# Shaping a nanobody against elongation factor GreAB

An isoleucine in a helix of elongation factor GreAB from Hylemonella offers a binder both a nonpolar side chain to lean on and a backbone to hydrogen-bond with. Around it lie strands bearing leucines and loops bearing prolines. All structures and binding effects described here are computed predictions, and none has been measured.

The target sequence is: MSVRHQDELLLTESNYARLSQLKDGALLELLDAADVVPDAQAPDDLVTMRGQVRVRHETSGQEQTLTMCWPEDVKPEEGRISVLSPIGTALLGRRAGAWVALRLPGGQSQRLRIEALL

The starting nanobody, numbered sequentially rather than by an antibody scheme, is: QVQLVESGGGLVQPGGSLRLSCAASGFTIGELEMYWVRQAPGKGPEWLSHMSGGVGITKYTDSVKGRFTISRDNAKNTLYLQMNSLKPDDTAVYYCVASVGIPFGPKYWGQGTQVTVSS

Here is the predicted structure of the unmutated complex.
Amino acid sequence: MSVRHQDELLLTESNYARLSQLKDGALLELLDAADVVPDAQAPDDLVTMRGQVRVRHETSGQEQTLTMCWPEDVKPEEGRISVLSPIGTALLGRRAGAWVALRLPGGQSQRLRIEALL
Amino acid sequence: QVQLVESGGGLVQPGGSLRLSCAASGFTIGELEMYWVRQAPGKGPEWLSHMSGGVGITKYTDSVKGRFTISRDNAKNTLYLQMNSLKPDDTAVYYCVASVGIPFGPKYWGQGTQVTVSS
Repeated sequence: MSVRHQDELLLTESNYARLSQLKDGALLELLDAADVVPDAQAPDDLVTMRGQVRVRHETSGQEQTLTMCWPEDVKPEEGRISVLSPIGTALLGRRAGAWVALRLPGGQSQRLRIEALL
Repeated sequence: QVQLVESGGGLVQPGGSLRLSCAASGFTIGELEMYWVRQAPGKGPEWLSHMSGGVGITKYTDSVKGRFTISRDNAKNTLYLQMNSLKPDDTAVYYCVASVGIPFGPKYWGQGTQVTVSS
């Protein structure tokens, strides 16, 4: 079964603006590739900087709930994922039902399905 | 594979300074989130400082803010922690940690370097 919106990459105007202010080269491809929508028109299944995201690991089937944060709000003991992290940049702008790939050190990769926004 | 090797620890008097190094191999520094963590005897780990991938946005816990500075040298593939105004309470083993985004995925730890602050 093909996944609707699998290749779609959307950013809200507010998220786009703030990401642009970080001036991070790792975000350049994201910012160039994304379609930008007004905040009020964002689909309700879009991963943004609000709320939590439940993902499922392809190989193990294990689920994990993740909270995104802006870089200045990182607090590892509270388990929030920086938007600048490899996992944060892989999830942002994707929609529920999409598969994302995460490159690990050593050339390995891991696939995750976005199961739900919470 | 991924290795992180800390160095630069030692014995120092209160008020002194040390610079810790964390030599990285198996990945390019700047690709991962980087952290300094310390563990004092009988205490749980304390996450002191963070440097993001990319441009390297930094953050510090309150106990070290203003005294410690995280930095990196991309050409040497090395992360640093400059520690100034050291106090006996800073006595701990200091670890360098890399990840794709805590709490997600694997965390890569160095072996640690001992810092002892005493008269």

That isoleucine is target I87, and its backbone pairs with that of binder V100 in CDR3, the third binding loop. CDR1 meets target P76, S85 and P105, while CDR2 covers target D24, P71 to V74, and L84. Each trial alters the parent, meaning the best design so far, and is judged against it.

## CDR3 and the edge of CDR1

In trial 1, the F104G variant is predicted to bind less avidly than the parent. The CDR3 phenylalanine rests against target H57, L66, I87, L102 and L112, whereas glycine keeps no lasting contact and the binder shifts. Losing this largely nonpolar packing probably explains the decline.

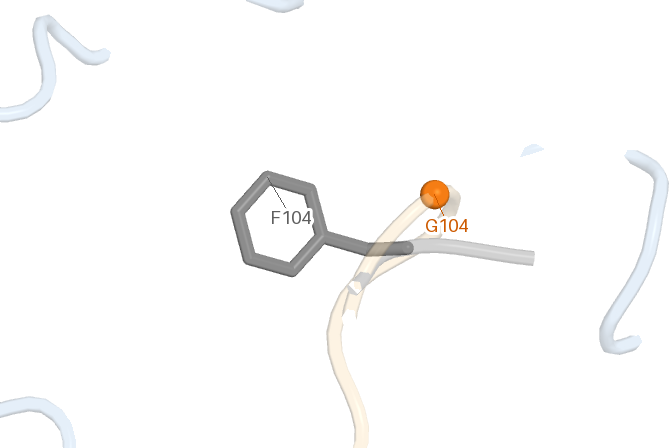
F104G, with the old binder laid onto the new pose, the old side chain gray and the new residue orange; target residues, otherwise blue, are too distant to appear. In every panel, a dashed line is a polar contact in that particular model; some don't hold up in repeat predictions, and the text doesn't count them.

Trial 2 assesses V100W, whose computed binding is far weaker than the parent's. Valine fits against target P86 and L102 beside its backbone bond to target I87. With tryptophan, no reliable pose emerges, suggesting that the bulky ring cannot be accommodated there.

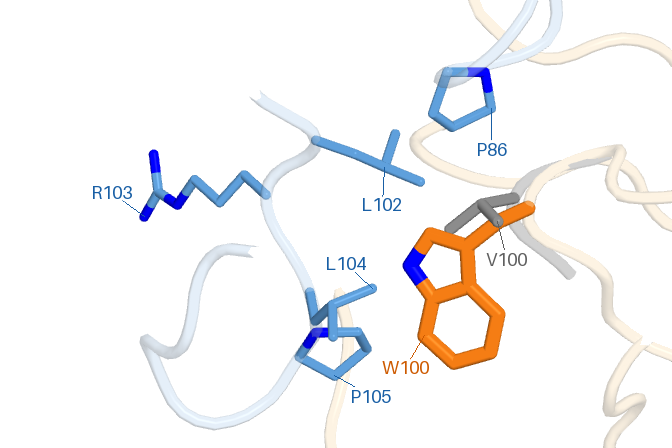
V100W beside target P86, L102, R103, L104 and P105.

With E31D in trial 3, the binder's predicted hold tightens. This CDR1 position only grazes target P86 before and after, so the contacts do not explain why the shorter acid helps. E31D is carried forward.

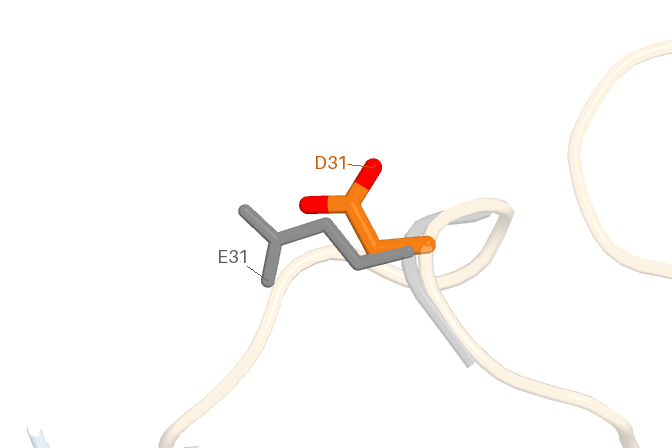
E31D, with no target residue near enough to draw.

Swapped into the new parent in trial 4, I102N severely impairs modelled binding. The CDR3 isoleucine lies against target P76, and the asparagine variant cannot be placed with confidence. A polar amide is plausibly a poor partner for the proline ring.

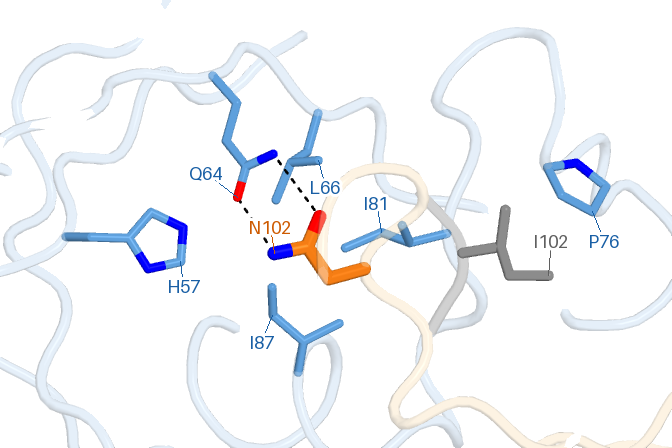
I102N among target H57, Q64, L66, P76, I81 and I87.

## The CDR2 flank

The V55L variant of trial 5 is expected to bind less avidly than the parent. Valine touches target D24 and hydrogen-bonds to it through the backbone. Leucine also reaches target L22 but loses that bond, apparently an unfavorable exchange.

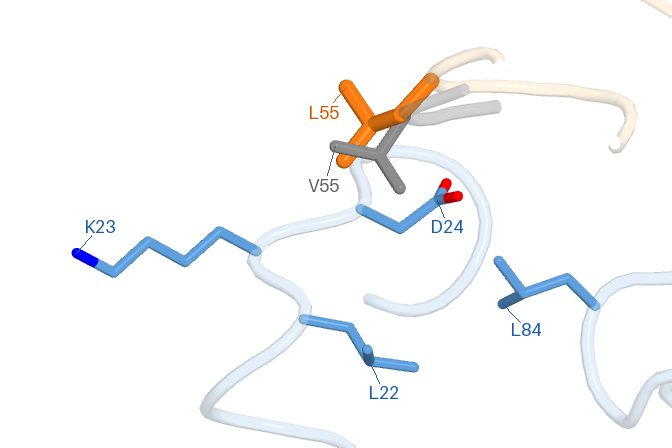
V55L near target L22, K23, D24 and L84.

Trial 6 examines I57R, for which predicted binding is much weaker. Isoleucine sits against target P71. Arginine retains this contact, extends to target L22 and bonds to its backbone. These added contacts do not account for the loss, although drawing a charged group away from water may be costly.

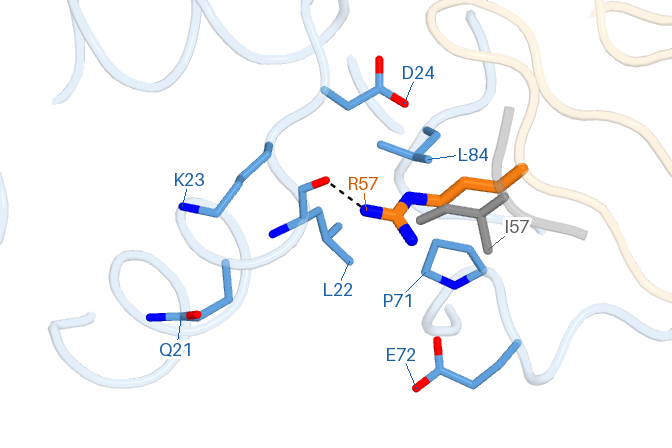
I57R near target L22, D24, P71, E72 and L84.

## Around the target helix and its neighboring loops

With L32P/S52I/V100G in trial 7, the modelled hold loosens. In CDR2, I52 adds target V74 and S82 to the serine's contact with target L84. However, P32 in CDR1 lets go of target P105, and G100 loses both the bond to target I87 and the parent's packing against target P86, L102 and L104. The binder shifts, and the losses seem to outweigh the gains, though no single substitution can be blamed.

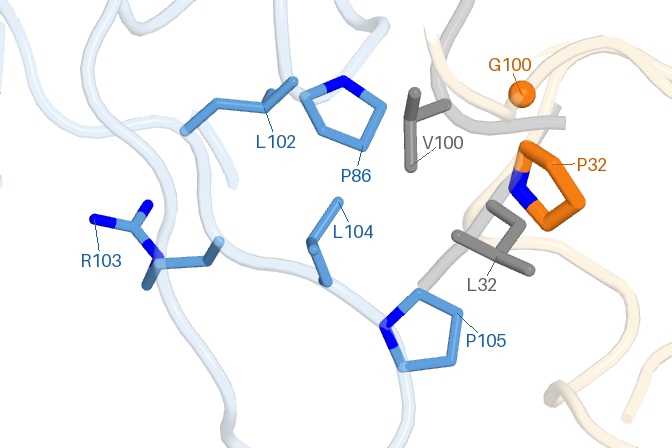
V100G and L32P beside target P86, L102, L104 and P105.

Introduced in trial 8, G101M greatly impairs predicted binding. This CDR3 glycine brushes target I81, S85 and I87, and methionine leaves the binder without a dependable pose. The loop may pass too close to the target to admit a long side chain.

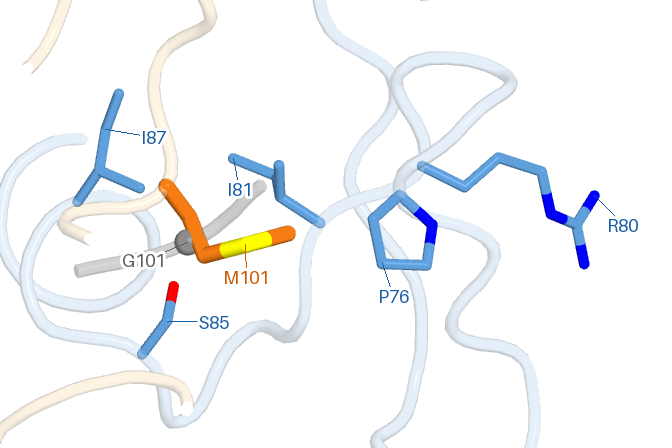
G101M among target P76, R80, I81, S85 and I87.

In trial 9, the Y35L variant is predicted to bind less avidly. Either CDR1 side chain meets target P76, but with leucine, binder L32, K59 and V100 lose touch with target P105, E72 and L104, respectively, while binder F104 gains target Q64. The aromatic ring may help seat the wider interface.

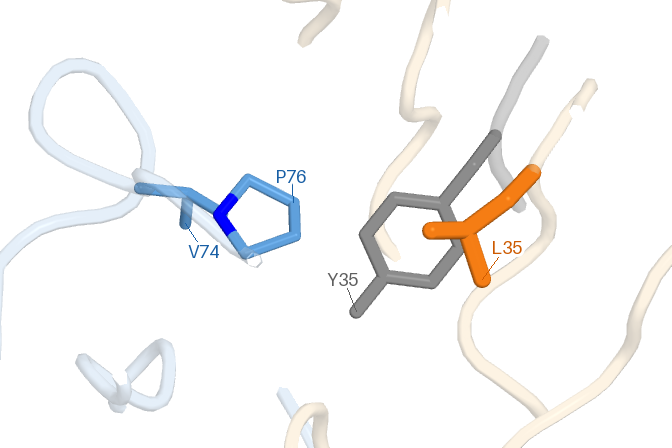
Y35L beside target V74 and P76.

Trial 10 tests F27S/S52T/V100L, whose computed binding falls far below the parent's. Beforehand, F27 in CDR1 skims target P105, S52 meets target L84, and V100 lies against the target helix. Afterward, no trustworthy pose is found. Disturbing V100 is a plausible cause, given trial 2, but its effect is not isolated here.

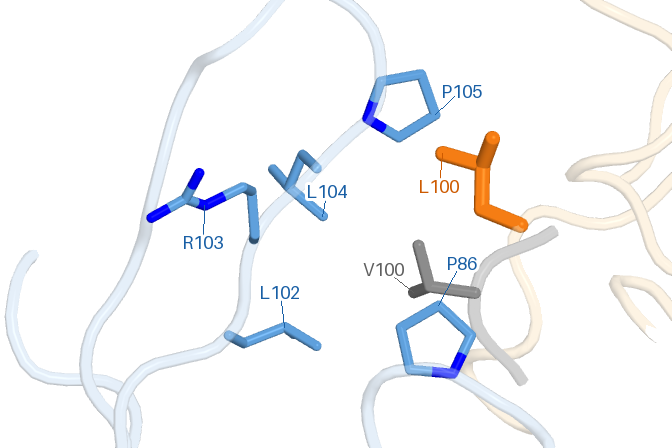
V100L beside target P86, L102, R103, L104 and P105.

## CDR3 along the target strands

With I102M in trial 11, the predicted hold loosens. Methionine leaves target P76 for target Q64, I87 and L102. Binder F104 withdraws from target H57 and L66 to lie against target Q64, taking over the backbone hydrogen bond that binder P103 makes to it in the parent. The methionine's new packing may not repay what the loop gives up.

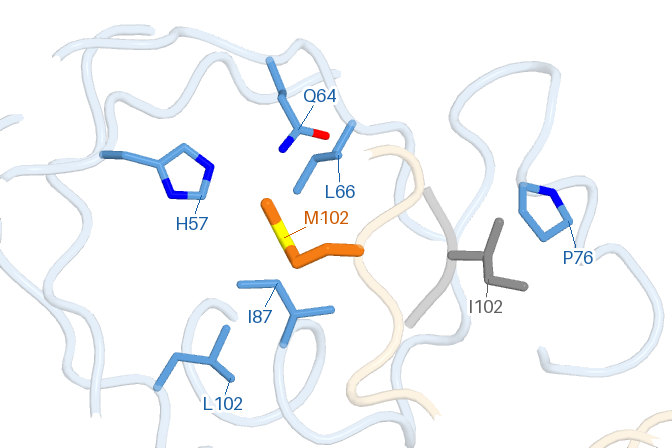
I102M among target H57, Q64, L66, P76, I87 and L102.

Swapped into the parent in trial 12, G53A/S99D/I102L boosts predicted binding. Binder L102 trades target P76 for target Q64, I87 and L102, and binder F104 again moves onto target Q64. In CDR2, A53 grazes target L84 as well as target D24, while D99 in CDR3 gains a faint contact with target P86.

The rearrangement resembles that of I102M, so contacts alone do not explain the opposite outcome. Branched leucine may fit better than flexible methionine, or the accompanying substitutions may contribute. All three are carried forward together.

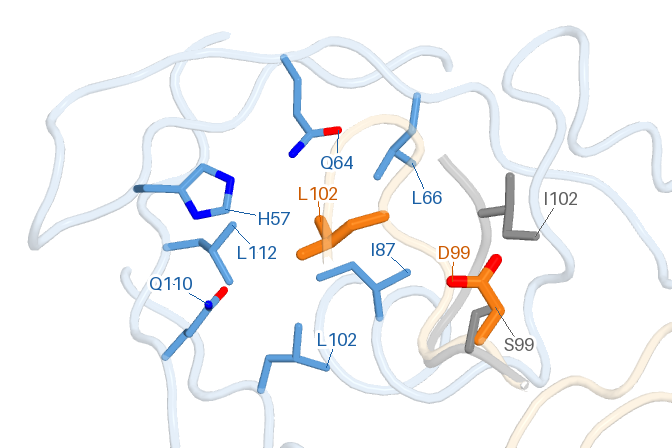
I102L and S99D near target Q64, L66, I87 and L102, with the old binder laid onto the new pose.

The Y35W/P103N/P106L variant of trial 13 is expected to bind about as well as this parent. Tryptophan preserves the tyrosine's contacts with target V74 and P76, and L106 in CDR3 stays against target L104. Binder N103 gains hydrogen bonds to target Q64 and T65 but loses target I81, while binder V100 loses target L104. These effects may cancel, and the parent is retained.

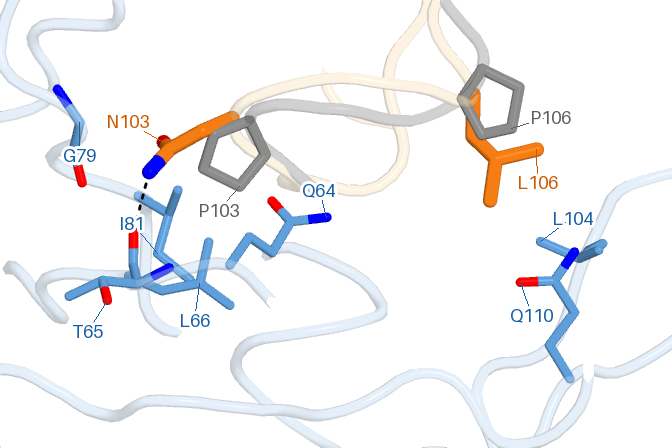
P103N and P106L near target Q64, T65, L66, G79 and L104.

Trial 14 assesses F104L, whose modelled binding is on par with the parent's. Both residues rest against target Q64 and bond to it through the backbone. In this arrangement of CDR3 the aromatic ring appears dispensable, but the substitution is not adopted.

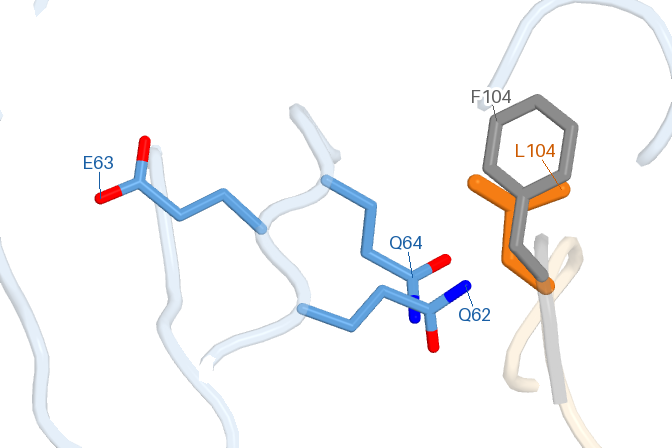
F104L beside target Q62, E63 and Q64.

With V100A/G101P/L102F in trial 15, the computed hold loosens sharply. The parent's segment wraps around target I87, whereas the variant has no credible placement. Shrinking the valine, stiffening the glycine position and enlarging the leucine could each spoil that fit, and their effects cannot be separated.

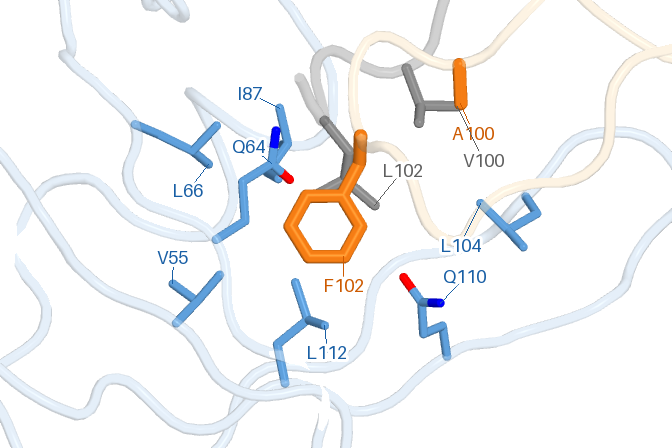
L102F and V100A among target Q64, L66, I87, L104 and L112.

## The CDR2 and CDR3 margins

Introduced alone in trial 16, S52T boosts predicted binding. Serine contacts target P71 and L84, while threonine only brushes target P71 and V74. Elsewhere, binder L32, H50 and V55 gain target P86, P76 and P71, respectively, although hydrogen bonds to target D24 and V74 disappear. The added methyl group may act indirectly by resettling its neighbors. S52T is carried forward, and its presence in trial 10 shows how a poor combination can contain a substitution that helps in another setting.

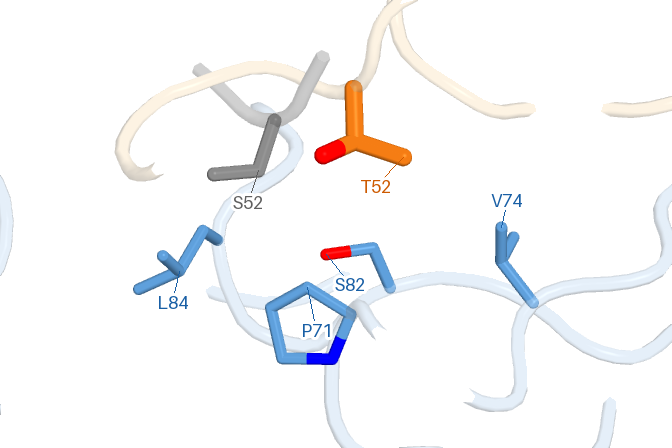
S52T near target P71, V74, S82 and L84.

In trial 17, the F104V variant is predicted to bind about as well as the updated parent. Valine no longer packs against target Q64 but keeps the backbone bond to it, again suggesting that this side chain now contributes little. The parent keeps F104.

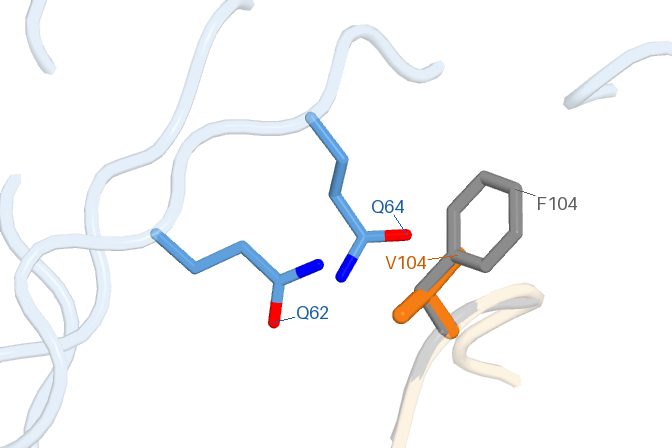
F104V beside target Q62 and Q64.

With T52I in trial 18, the modelled hold is essentially unchanged. Isoleucine turns light contacts with target P71 and V74 into firmer packing, but binder H50 loses target V74 and P76. One side chain seems to gain at its neighbor's expense, and T52 stays.

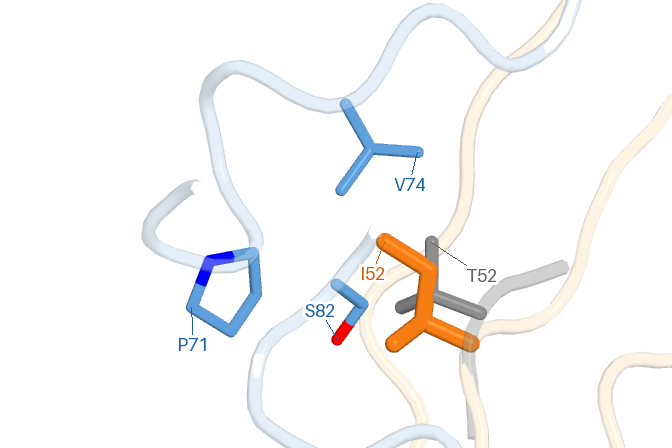
T52I near target P71, V74 and S82.

## The whole interface

The best design comes from trial 16 and carries E31D/S52T/G53A/S99D/I102L. It is predicted to bind far better than the starting nanobody, and its interface is modelled with confidence.

Its sequence is: QVQLVESGGGLVQPGGSLRLSCAASGFTIGDLEMYWVRQAPGKGPEWLSHMTAGVGITKYTDSVKGRFTISRDNAKNTLYLQMNSLKPDDTAVYYCVADVGLPFGPKYWGQGTQVTVSS

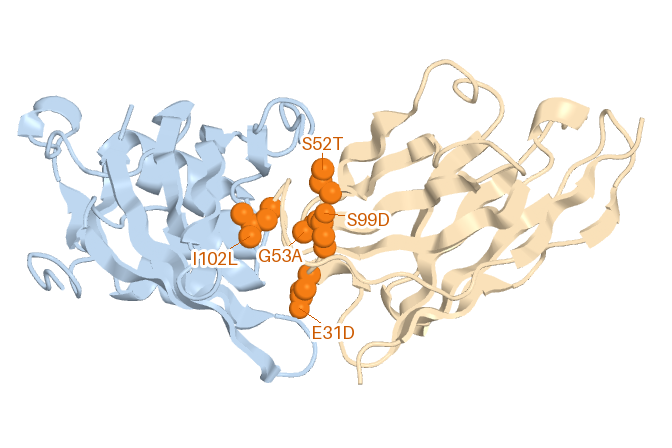
The final complex, with the target pale blue, the binder pale orange and side chains that differ from the start as orange spheres.

The predictions favor a compact, nonpolar CDR3 core around target I87. Binder V100 supplies the backbone bond and packs against target P86, L102 and L104, G101 adds no bulk, and binder L102 covers target L66, I87 and L102. That leucine is favored in company with A53 and D99. Once position 104 bonds to target Q64 through its backbone, phenylalanine, leucine and valine serve about equally.

On the binder's flanks, the predictions favor aspartate at 31, an aromatic ring at 35, threonine or isoleucine at 52, and the branched, nonpolar V55 and I57 against target P71. Binder V2, F27, L32 and Y108 gather around target P105.

They disfavor bulky residues at binder positions 100 and 101, asparagine or methionine at 102, leucine at 35 or 55, arginine at 57, and glycine at 104 while that side chain still covers the nonpolar patch. Every variant that replaces V100 is predicted to bind worse, and extra contacts elsewhere do not by themselves signal a better fit.